Q: An arginine stands on a helix in the middle of this site, beside a methionine. The target is a bacterial helix-turn-helix domain protein and the binder is an antibody Fv, numbered sequentially along each chain.

Target: MIQLDIVFGAPVRYIQSMAEEIKRLFTVNEACTYLSISRMSLYRMMERKEIAPVKIGNRTLFDKRDLDEFIEKAKK

Starting design: VH: QVQLVESGAEVKKPGSSVKVSCKASGGTFSTPYISWVRQAPGRGLEWMGRFDAEDDSTNYAQNFPGRVTITADKSTSTVYMELRSLTSDDTAVYYCARDPPPGVLDVWGQGTMVTVSS VL: AIRMTQSPSTLSASVGDRVTITCRASQTINRDLAWYQQKPGKAPKLLIYDASKLQSGVPSRFSGSGSGTEFTLTISSLQPDDFATYYCQQEDSSGLITFGQGTRLEIK

Predicted structure:
Amino acid sequence: MIQLDIVFGAPVRYIQSMAEEIKRLFTVNEACTYLSISRMSLYRMMERKEIAPVKIGNRTLFDKRDLDEFIEKAKK
Amino acid sequence: QVQLVESGAEVKKPGSSVKVSCKASGGTFSTPYISWVRQAPGRGLEWMGRFDAEDDSTNYAQNFPGRVTITADKSTSTVYMELRSLTSDDTAVYYCARDPPPGVLDVWGQGTMVTVSS
Amino acid sequence: AIRMTQSPSTLSASVGDRVTITCRASQTINRDLAWYQQKPGKAPKLLIYDASKLQSGVPSRFSGSGSGTEFTLTISSLQPDDFATYYCQQEDSSGLITFGQGTRLEIK
């Protein structure tokens, strides 16, 4: 639903989207939710090198850009 | 080589709480997840929840609303499960289990018997 | 939550028999399924994960198959050590784990 309140000639929805913090790194749990897959499936994808994790210390994270690219490949 | 050792058996009164410990030996929290599973006498397995050692998050089964808290002490490689507002239906063996990639329960503790009776 | 239904609930068999246990999910879970063996007084033991992959140290007479909603555990030639209760298990995309109700395999 598009919000009709206008600020400086731009729709409020557009302005809110531009002001929202962009989340780059997803935890395993967040990536599973984002892709609608199990942890088992996500680790299977990593094992097959279908997605590469971002390791920071001992943490296993995922770049949103890589998740989005996986989704785009799955459409084709 | 990794072993999970649980705390000893407990006898509790209805309405009280129990806190079971699960200590990893032969390793550390290098495995990111520990799950808790219980089994009433003669009954099947029931998953209660999971602790994620990477970000300290938890995930709880829906059939224990507000009754379960899972915590950890990383300095001692120990995870705790607290079950509150006990009834006789909570009499069971409580297992902790390692939950590594690929996301299955591959190492189990010996189980902790919790008996709830008047 | 996804419900897991095992059949049969109890199975009687003789040493040497081929045994099949079925697990049915209430909705599609692809290959996100594990099988466990449990003997009385003992913790469960992981046998099979990813529907068909054998855990290290599990005898090759155990096998798993299936995808989607129907899965099977097969023991090709039953041994005395195989009399136990067997559980299937899945984890959904929300991270919730559920087990089947169990199948007790008895000596005939």

What kind of evidence is there?

A: Every structure and outcome is a model prediction, so experiments might tell a different story.

Q: The first trial makes heavy-chain E54Q and S57E in CDR-H2. The start has no reliable placement to read contacts from. Is the variant predicted to bind less well?

A: No, better binding is predicted, and this becomes the working design. Q54 lies against target N58 and R59, hydrogen-bonding to the N58 backbone. E57 hydrogen-bonds to target N29, despite the like charge of nearby E30. These polar contacts may anchor the loop, though neither substitution is tested alone.

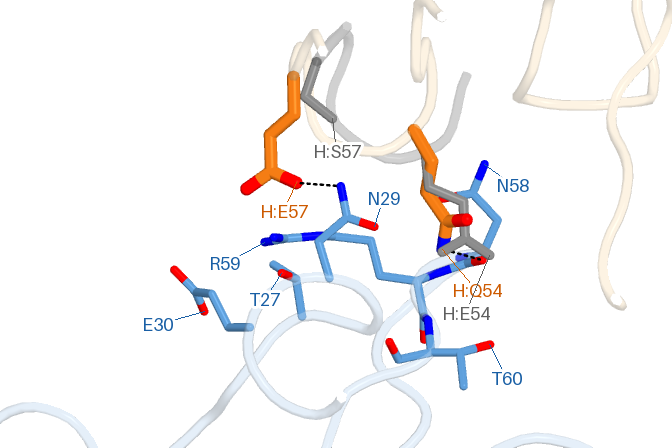
Heavy-chain E54Q and S57E near target N29, E30, N58 and R59, with old side chains gray, new ones orange and target residues blue. Only one of the repeated predictions is pictured each time, with dashes for its possible hydrogen bonds; some don't hold up in repeat predictions, and the text doesn't count them.

Q: Light-chain E91 forms a salt bridge with target R39, and D92 grazes target S38. Would predicted binding be better or worse after E91D and D92G?

A: Far worse, the prediction says, with no dependable pose. Aspartate keeps the charge but may be too short for R39, and glycine may loosen CDR-L3.

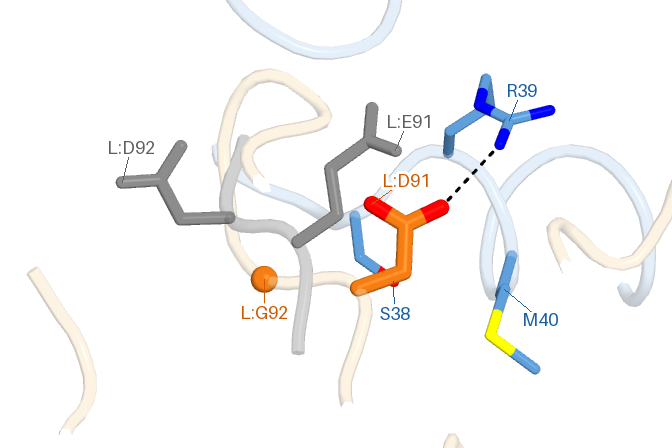
Light-chain E91D and D92G beside target S38, R39 and M40.

Q: Next come heavy-chain T31S, D52Q and G103P. Only G103 reaches the target, brushing R39. Is the target expected to be bound less tightly?

A: No, more tightly in the model, and all three are kept. P103 rests against target R39 and M40, while S31 and Q52 make no lasting contact. Proline plausibly adds nonpolar surface and stiffens CDR-H3, although its share is not isolated. Heavy-chain Q54 loses its packing on target R59, and light-chain D32 its hydrogen bond to target S41.

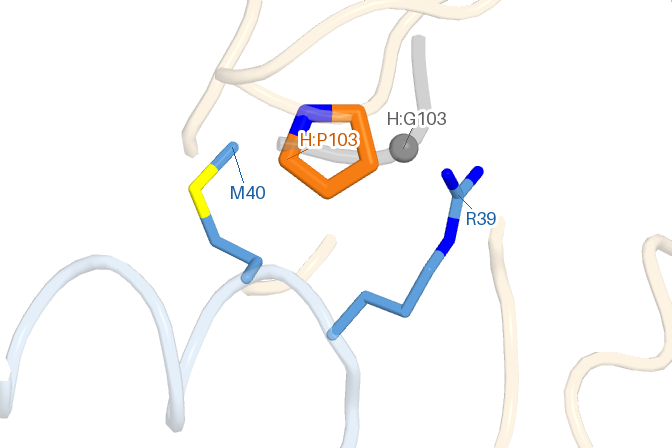
Heavy-chain G103P with target R39 and M40.

Q: Heavy-chain P101 sits against target Y43, and light-chain I97 has no stable contact. Do P101K and I97F improve modelled binding?

A: No, they are predicted to make it worse. K101 holds no contact, and F97 only skims target R39. Losing the Y43 contact or crowding CDR-L3 could be responsible.

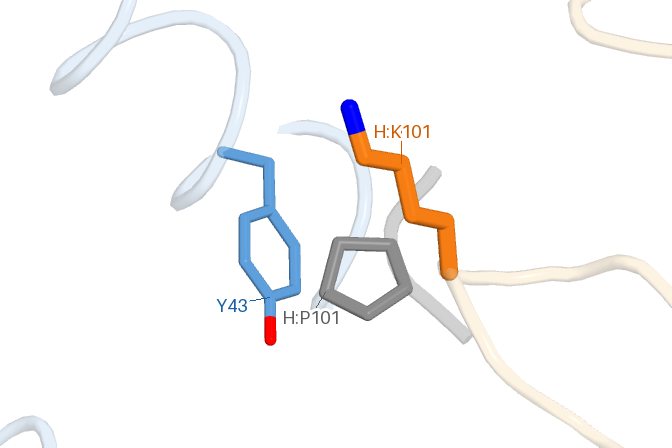
Heavy-chain P101K near target Y43.

Q: Suppose heavy-chain P101K and light-chain I97F are joined by heavy-chain L105I, at a position that makes no contact. Would that be expected to disrupt binding?

A: Yes, predicted binding is badly disrupted. K101 does reach target Y43, but nears the positive K55. Light-chain D32 regains its bond to target S41, yet heavy-chain P103 comes off R39 and M40, and light-chain D50 off M40. I105 touches no target residue, so any effect is presumably through loop shape.

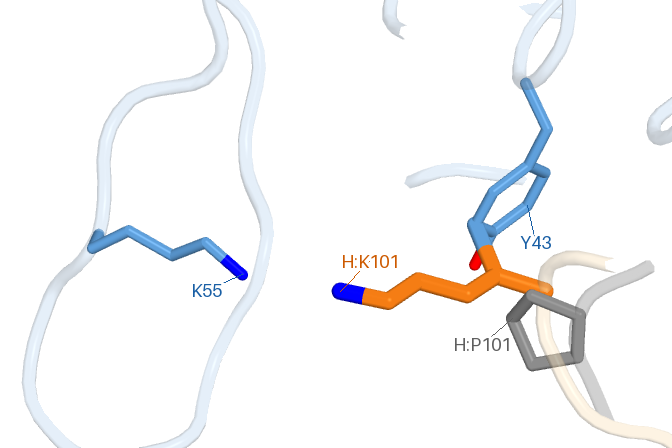
Heavy-chain P101K with target Y43 and K55.

Q: Heavy-chain N59 hydrogen-bonds to target N29. Light-chain R31 grazes target R44, while light-chain D32 salt-bridges R44, hydrogen-bonds to S38 and packs against M40. If N59E, R31D and D32Q were made, would computed binding suffer?

A: Yes, it is expected to suffer greatly, and no trustworthy pose remains. Neutral glutamine cannot replace the D32 salt bridge, which is a likely cost, though the other substitutions may contribute.

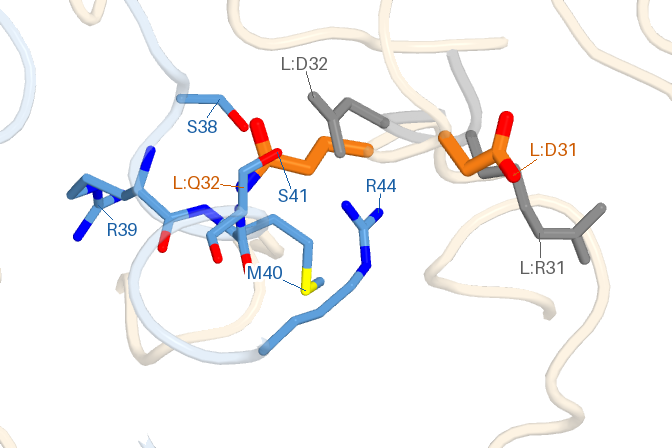
Light-chain D32Q and R31D, overlaid on the earlier pose near target S38, M40 and R44.

Q: Heavy-chain D55 lies against target T27 and salt-bridges R59, and heavy-chain P101 still meets Y43. Would the D55P and P101L variant be expected to bind less well?

A: Yes, much weaker binding is predicted, without a settled pose. Proline removes the charge facing R59 and constrains the CDR-H2 backbone, which may matter more than the leucine.

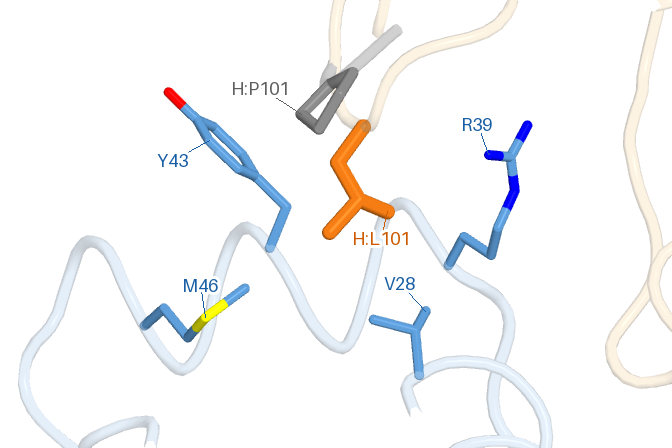
Heavy-chain P101L near target V28, R39, Y43 and M46.

Q: Heavy-chain Y33 leans on target R39, T58 brushes N29 and P101 touches Y43. Better or worse after Y33S, T58S and P101G?

A: Much worse, by prediction, and the binder cannot be placed with confidence. All three side chains shrink, probably removing support for R39 and Y43, and glycine may slacken CDR-H3.

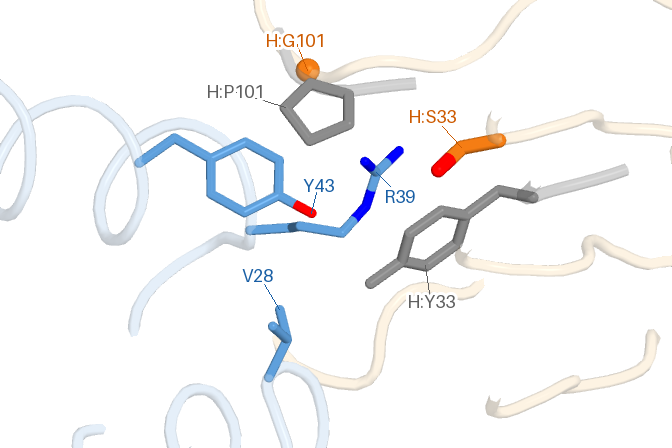
Heavy-chain P101G and Y33S near target V28, R39 and Y43.

Q: Another trial combines heavy-chain P100E, P101K and L105I. Of the old residues, only P101 contacts the target, at Y43. Is the target predicted to be bound less tightly?

A: No, it is modelled as more tightly bound, and the working design takes all three. K101 keeps the Y43 contact, while E100 and I105 make none, so contacts do not explain the gain. Both earlier lysine variants carried light-chain I97F and lacked E100. The phenylalanine may have been the liability, or the glutamate may offset the lysine's charge.

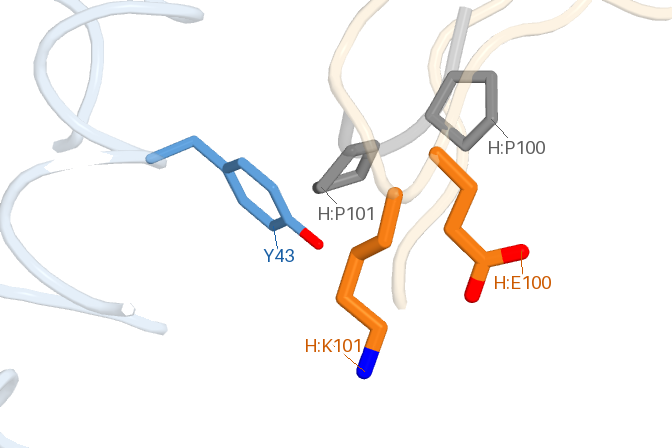
Heavy-chain P101K and P100E beside target Y43.

Q: Light-chain D50 packs against target M40 and salt-bridges R44, and light-chain E91 pairs with R39. Do D50I and E91Q improve predicted binding?

A: No, computed binding is far worse, with no credible pose. Glutamine has the reach of glutamate without its charge, and isoleucine is nonpolar, so each arginine presumably loses a partner.

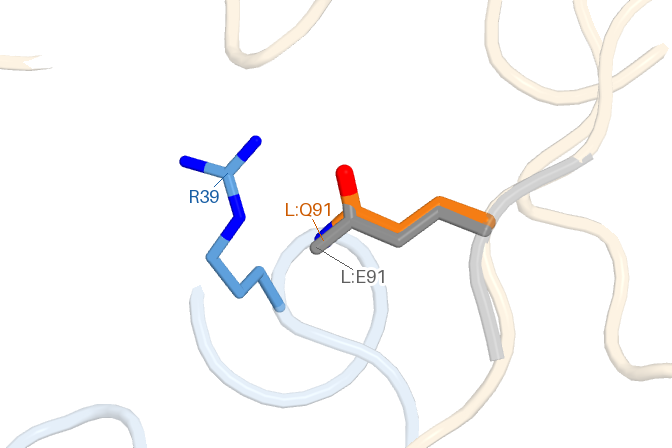
Light-chain E91Q overlaid on the earlier pose beside target R39.

Q: Light-chain N30 has no regular contact, D50 holds target M40 and R44, and S93 lies along target S36 and I37. Would N30Y, D50Y and S93M disrupt modelled binding?

A: Yes, severely in the prediction, leaving the pose uncertain. The acid facing R44 is gone again, and three larger side chains may also crowd the interface.

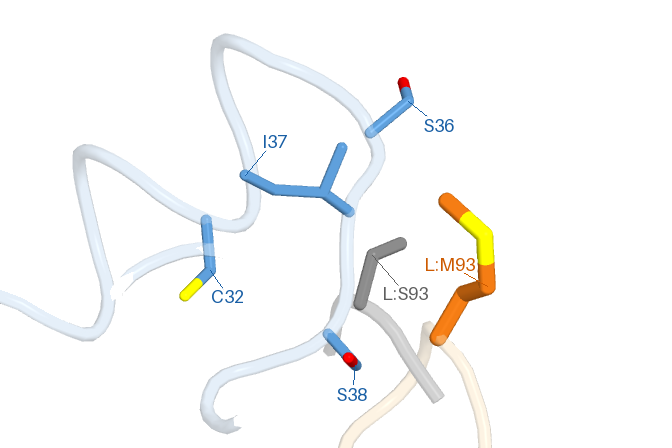
Light-chain S93M near target C32, S36, I37 and S38.

Q: Heavy-chain P32 makes no firm contact, and heavy-chain R50 sits close to target R39, positive against positive. If P32Y and R50T were made, would binding be expected to suffer?

A: No, it is predicted to improve, and both are carried forward. Neither new residue holds the target, but removing R50 likely relieves repulsion. Heavy-chain Y33 now packs against and hydrogen-bonds to target N29, and heavy-chain Q54 leaves N58 for the backbone of T60. Light-chain E91 loses its packing on R39 but keeps the salt bridge. P32Y could share in these shifts.

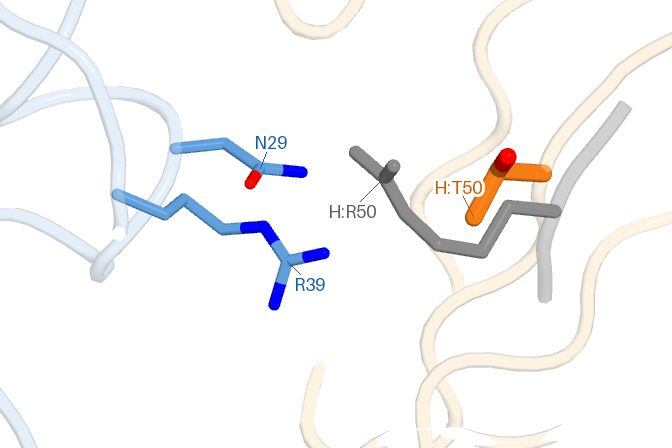
Heavy-chain R50T near target N29 and R39.

Q: Heavy-chain Y33 now touches target N29 and R39, and heavy-chain E57 hydrogen-bonds to T27 and N29, close to E30. Would weaker binding be expected with Y33L and E57K?

A: Yes, weaker binding is predicted. L33 keeps only R39, and K57 hardly reaches N29. Heavy-chain D55 trades its salt bridge with target R59 for a hydrogen bond to T27, and light-chain K53 gains a salt bridge with target E47. Lysine might seem a good match for E30, but the lost bonds around N29 probably count for more.

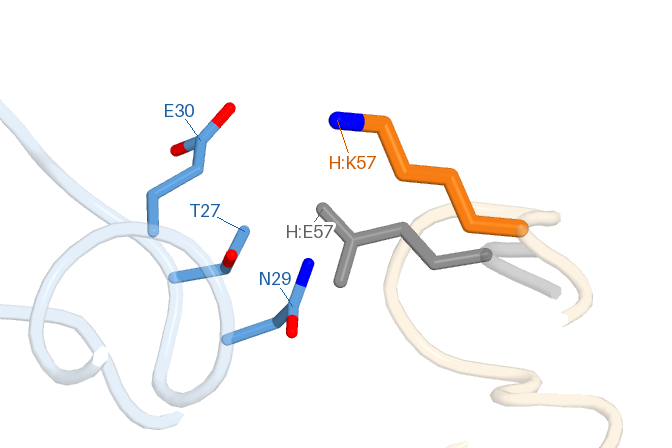
Heavy-chain E57K with target T27, N29 and E30.

Q: Heavy-chain E57 bonds to target T27 and N29, heavy-chain P102 covers M40 and Y43, and light-chain S93 meets S36 and I37. Better or worse after E57D, P102F and S93Y?

A: Worse, according to the model. Both aromatics keep the old partners and find no new ones. D57 retains the N29 bond but loses T27, perhaps for lack of length. Light-chain D32 also shifts its packing from target S38 to M40, and light-chain D50 stops packing against R44.

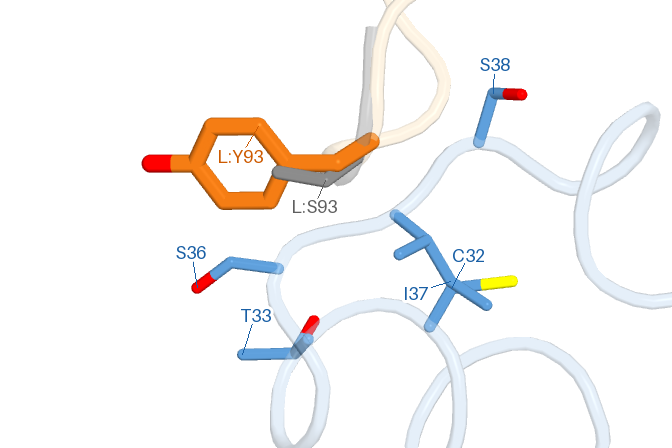
Light-chain S93Y near target T33, S36, I37 and S38.

Q: Heavy-chain D99 salt-bridges target R39, while heavy-chain E57 holds T27 and N29. Is the target expected to be bound less tightly after E57Q and D99F?

A: Yes, far less tightly is the prediction, and no clear pose emerges. Glutamine can still hydrogen-bond, so the likelier cause is a bulky ring replacing the acid beside R39.

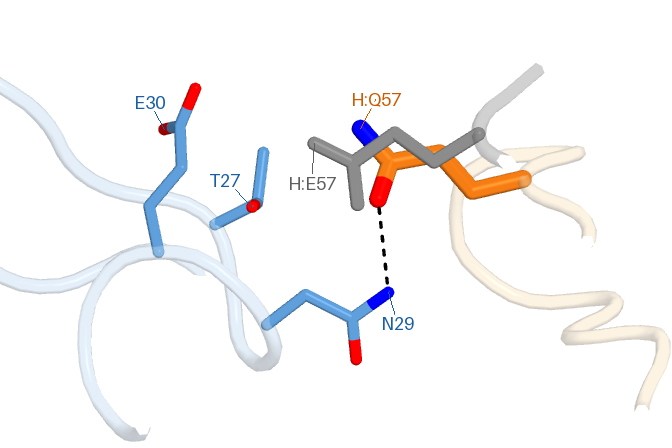
Heavy-chain E57Q near target T27, N29 and E30.

Q: Heavy-chain Q52 skims target T27 and N29, heavy-chain D99 pairs with R39, and light-chain D50 with R44. Do Q52N, D99I and D50N improve computed binding?

A: No, predicted binding falls sharply, with no reliable placement. Asparagine nearly matches aspartate in shape, which hints that charge matters at light-chain 50, but the R39 salt bridge from D99 is removed at the same time.

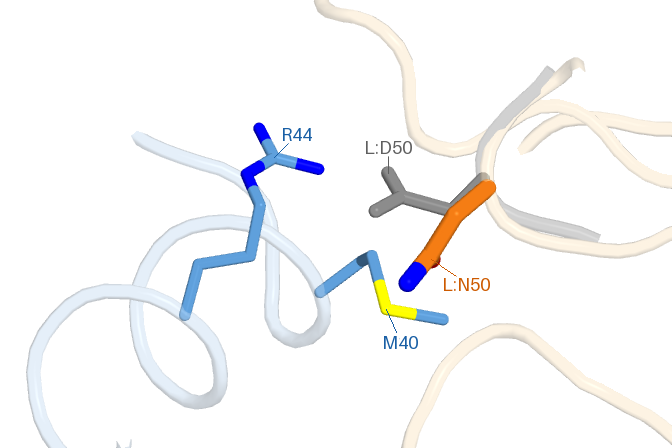
Light-chain D50N overlaid on the earlier pose near target M40 and R44.

Q: Heavy-chain Y33 spans target N29 and R39, and light-chain R31 lies near the like-charged target R44. Would Y33D and R31Q be expected to disrupt binding?

A: Yes, a large loss is predicted, and the pose becomes doubtful. Removing R31 ought to ease repulsion, so suspicion falls on losing the tyrosine, whose ring and hydroxyl a short acid is unlikely to replace.

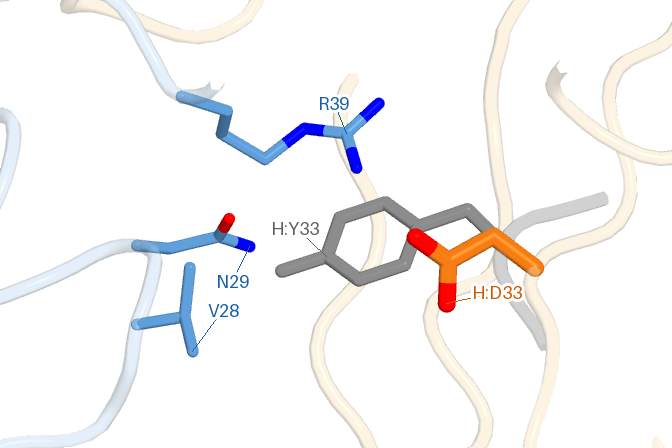
Heavy-chain Y33D overlaid on the earlier pose near target V28, N29 and R39.

Q: Which design is best overall?

A: The working design from the twelfth trial, with heavy-chain T31S, P32Y, R50T, D52Q, E54Q, S57E, P100E, P101K, G103P and L105I and an unchanged light chain. It has a confident modelled interface and is predicted to bind far better than the start.

Final design: VH: QVQLVESGAEVKKPGSSVKVSCKASGGTFSSYYISWVRQAPGRGLEWMGTFQAQDDETNYAQNFPGRVTITADKSTSTVYMELRSLTSDDTAVYYCARDEKPPVIDVWGQGTMVTVSS VL: AIRMTQSPSTLSASVGDRVTITCRASQTINRDLAWYQQKPGKAPKLLIYDASKLQSGVPSRFSGSGSGTEFTLTISSLQPDDFATYYCQQEDSSGLITFGQGTRLEIK

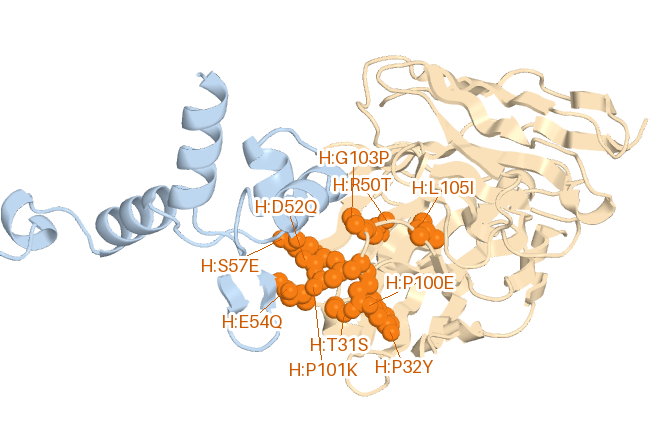
The whole final complex, with the target pale blue, the binder pale orange and side chains that differ from the start as orange spheres.

Q: What does this target want from a binder?

A: The predictions favor acids facing its arginines: heavy-chain D99 and light-chain E91 for R39, light-chain D32 and D50 for R44, and heavy-chain D55 for R59. They favor close packing over target M40 and Y43, supplied by heavy-chain P102 and P103, with K101 also meeting Y43. On the polar side, they favor heavy-chain tyrosine 33 spanning target N29 and R39, glutamate 57 reaching T27 and N29, and glutamine 54 bonding to the target backbone.

They argue against neutralizing or shortening those acids, shrinking heavy-chain Y33, or placing a positive charge beside target R39. Variants with larger residues at light-chain 93 or 97 or heavy-chain 102 also fare worse. Because the substitutions come in groups, each of these preferences remains an inference.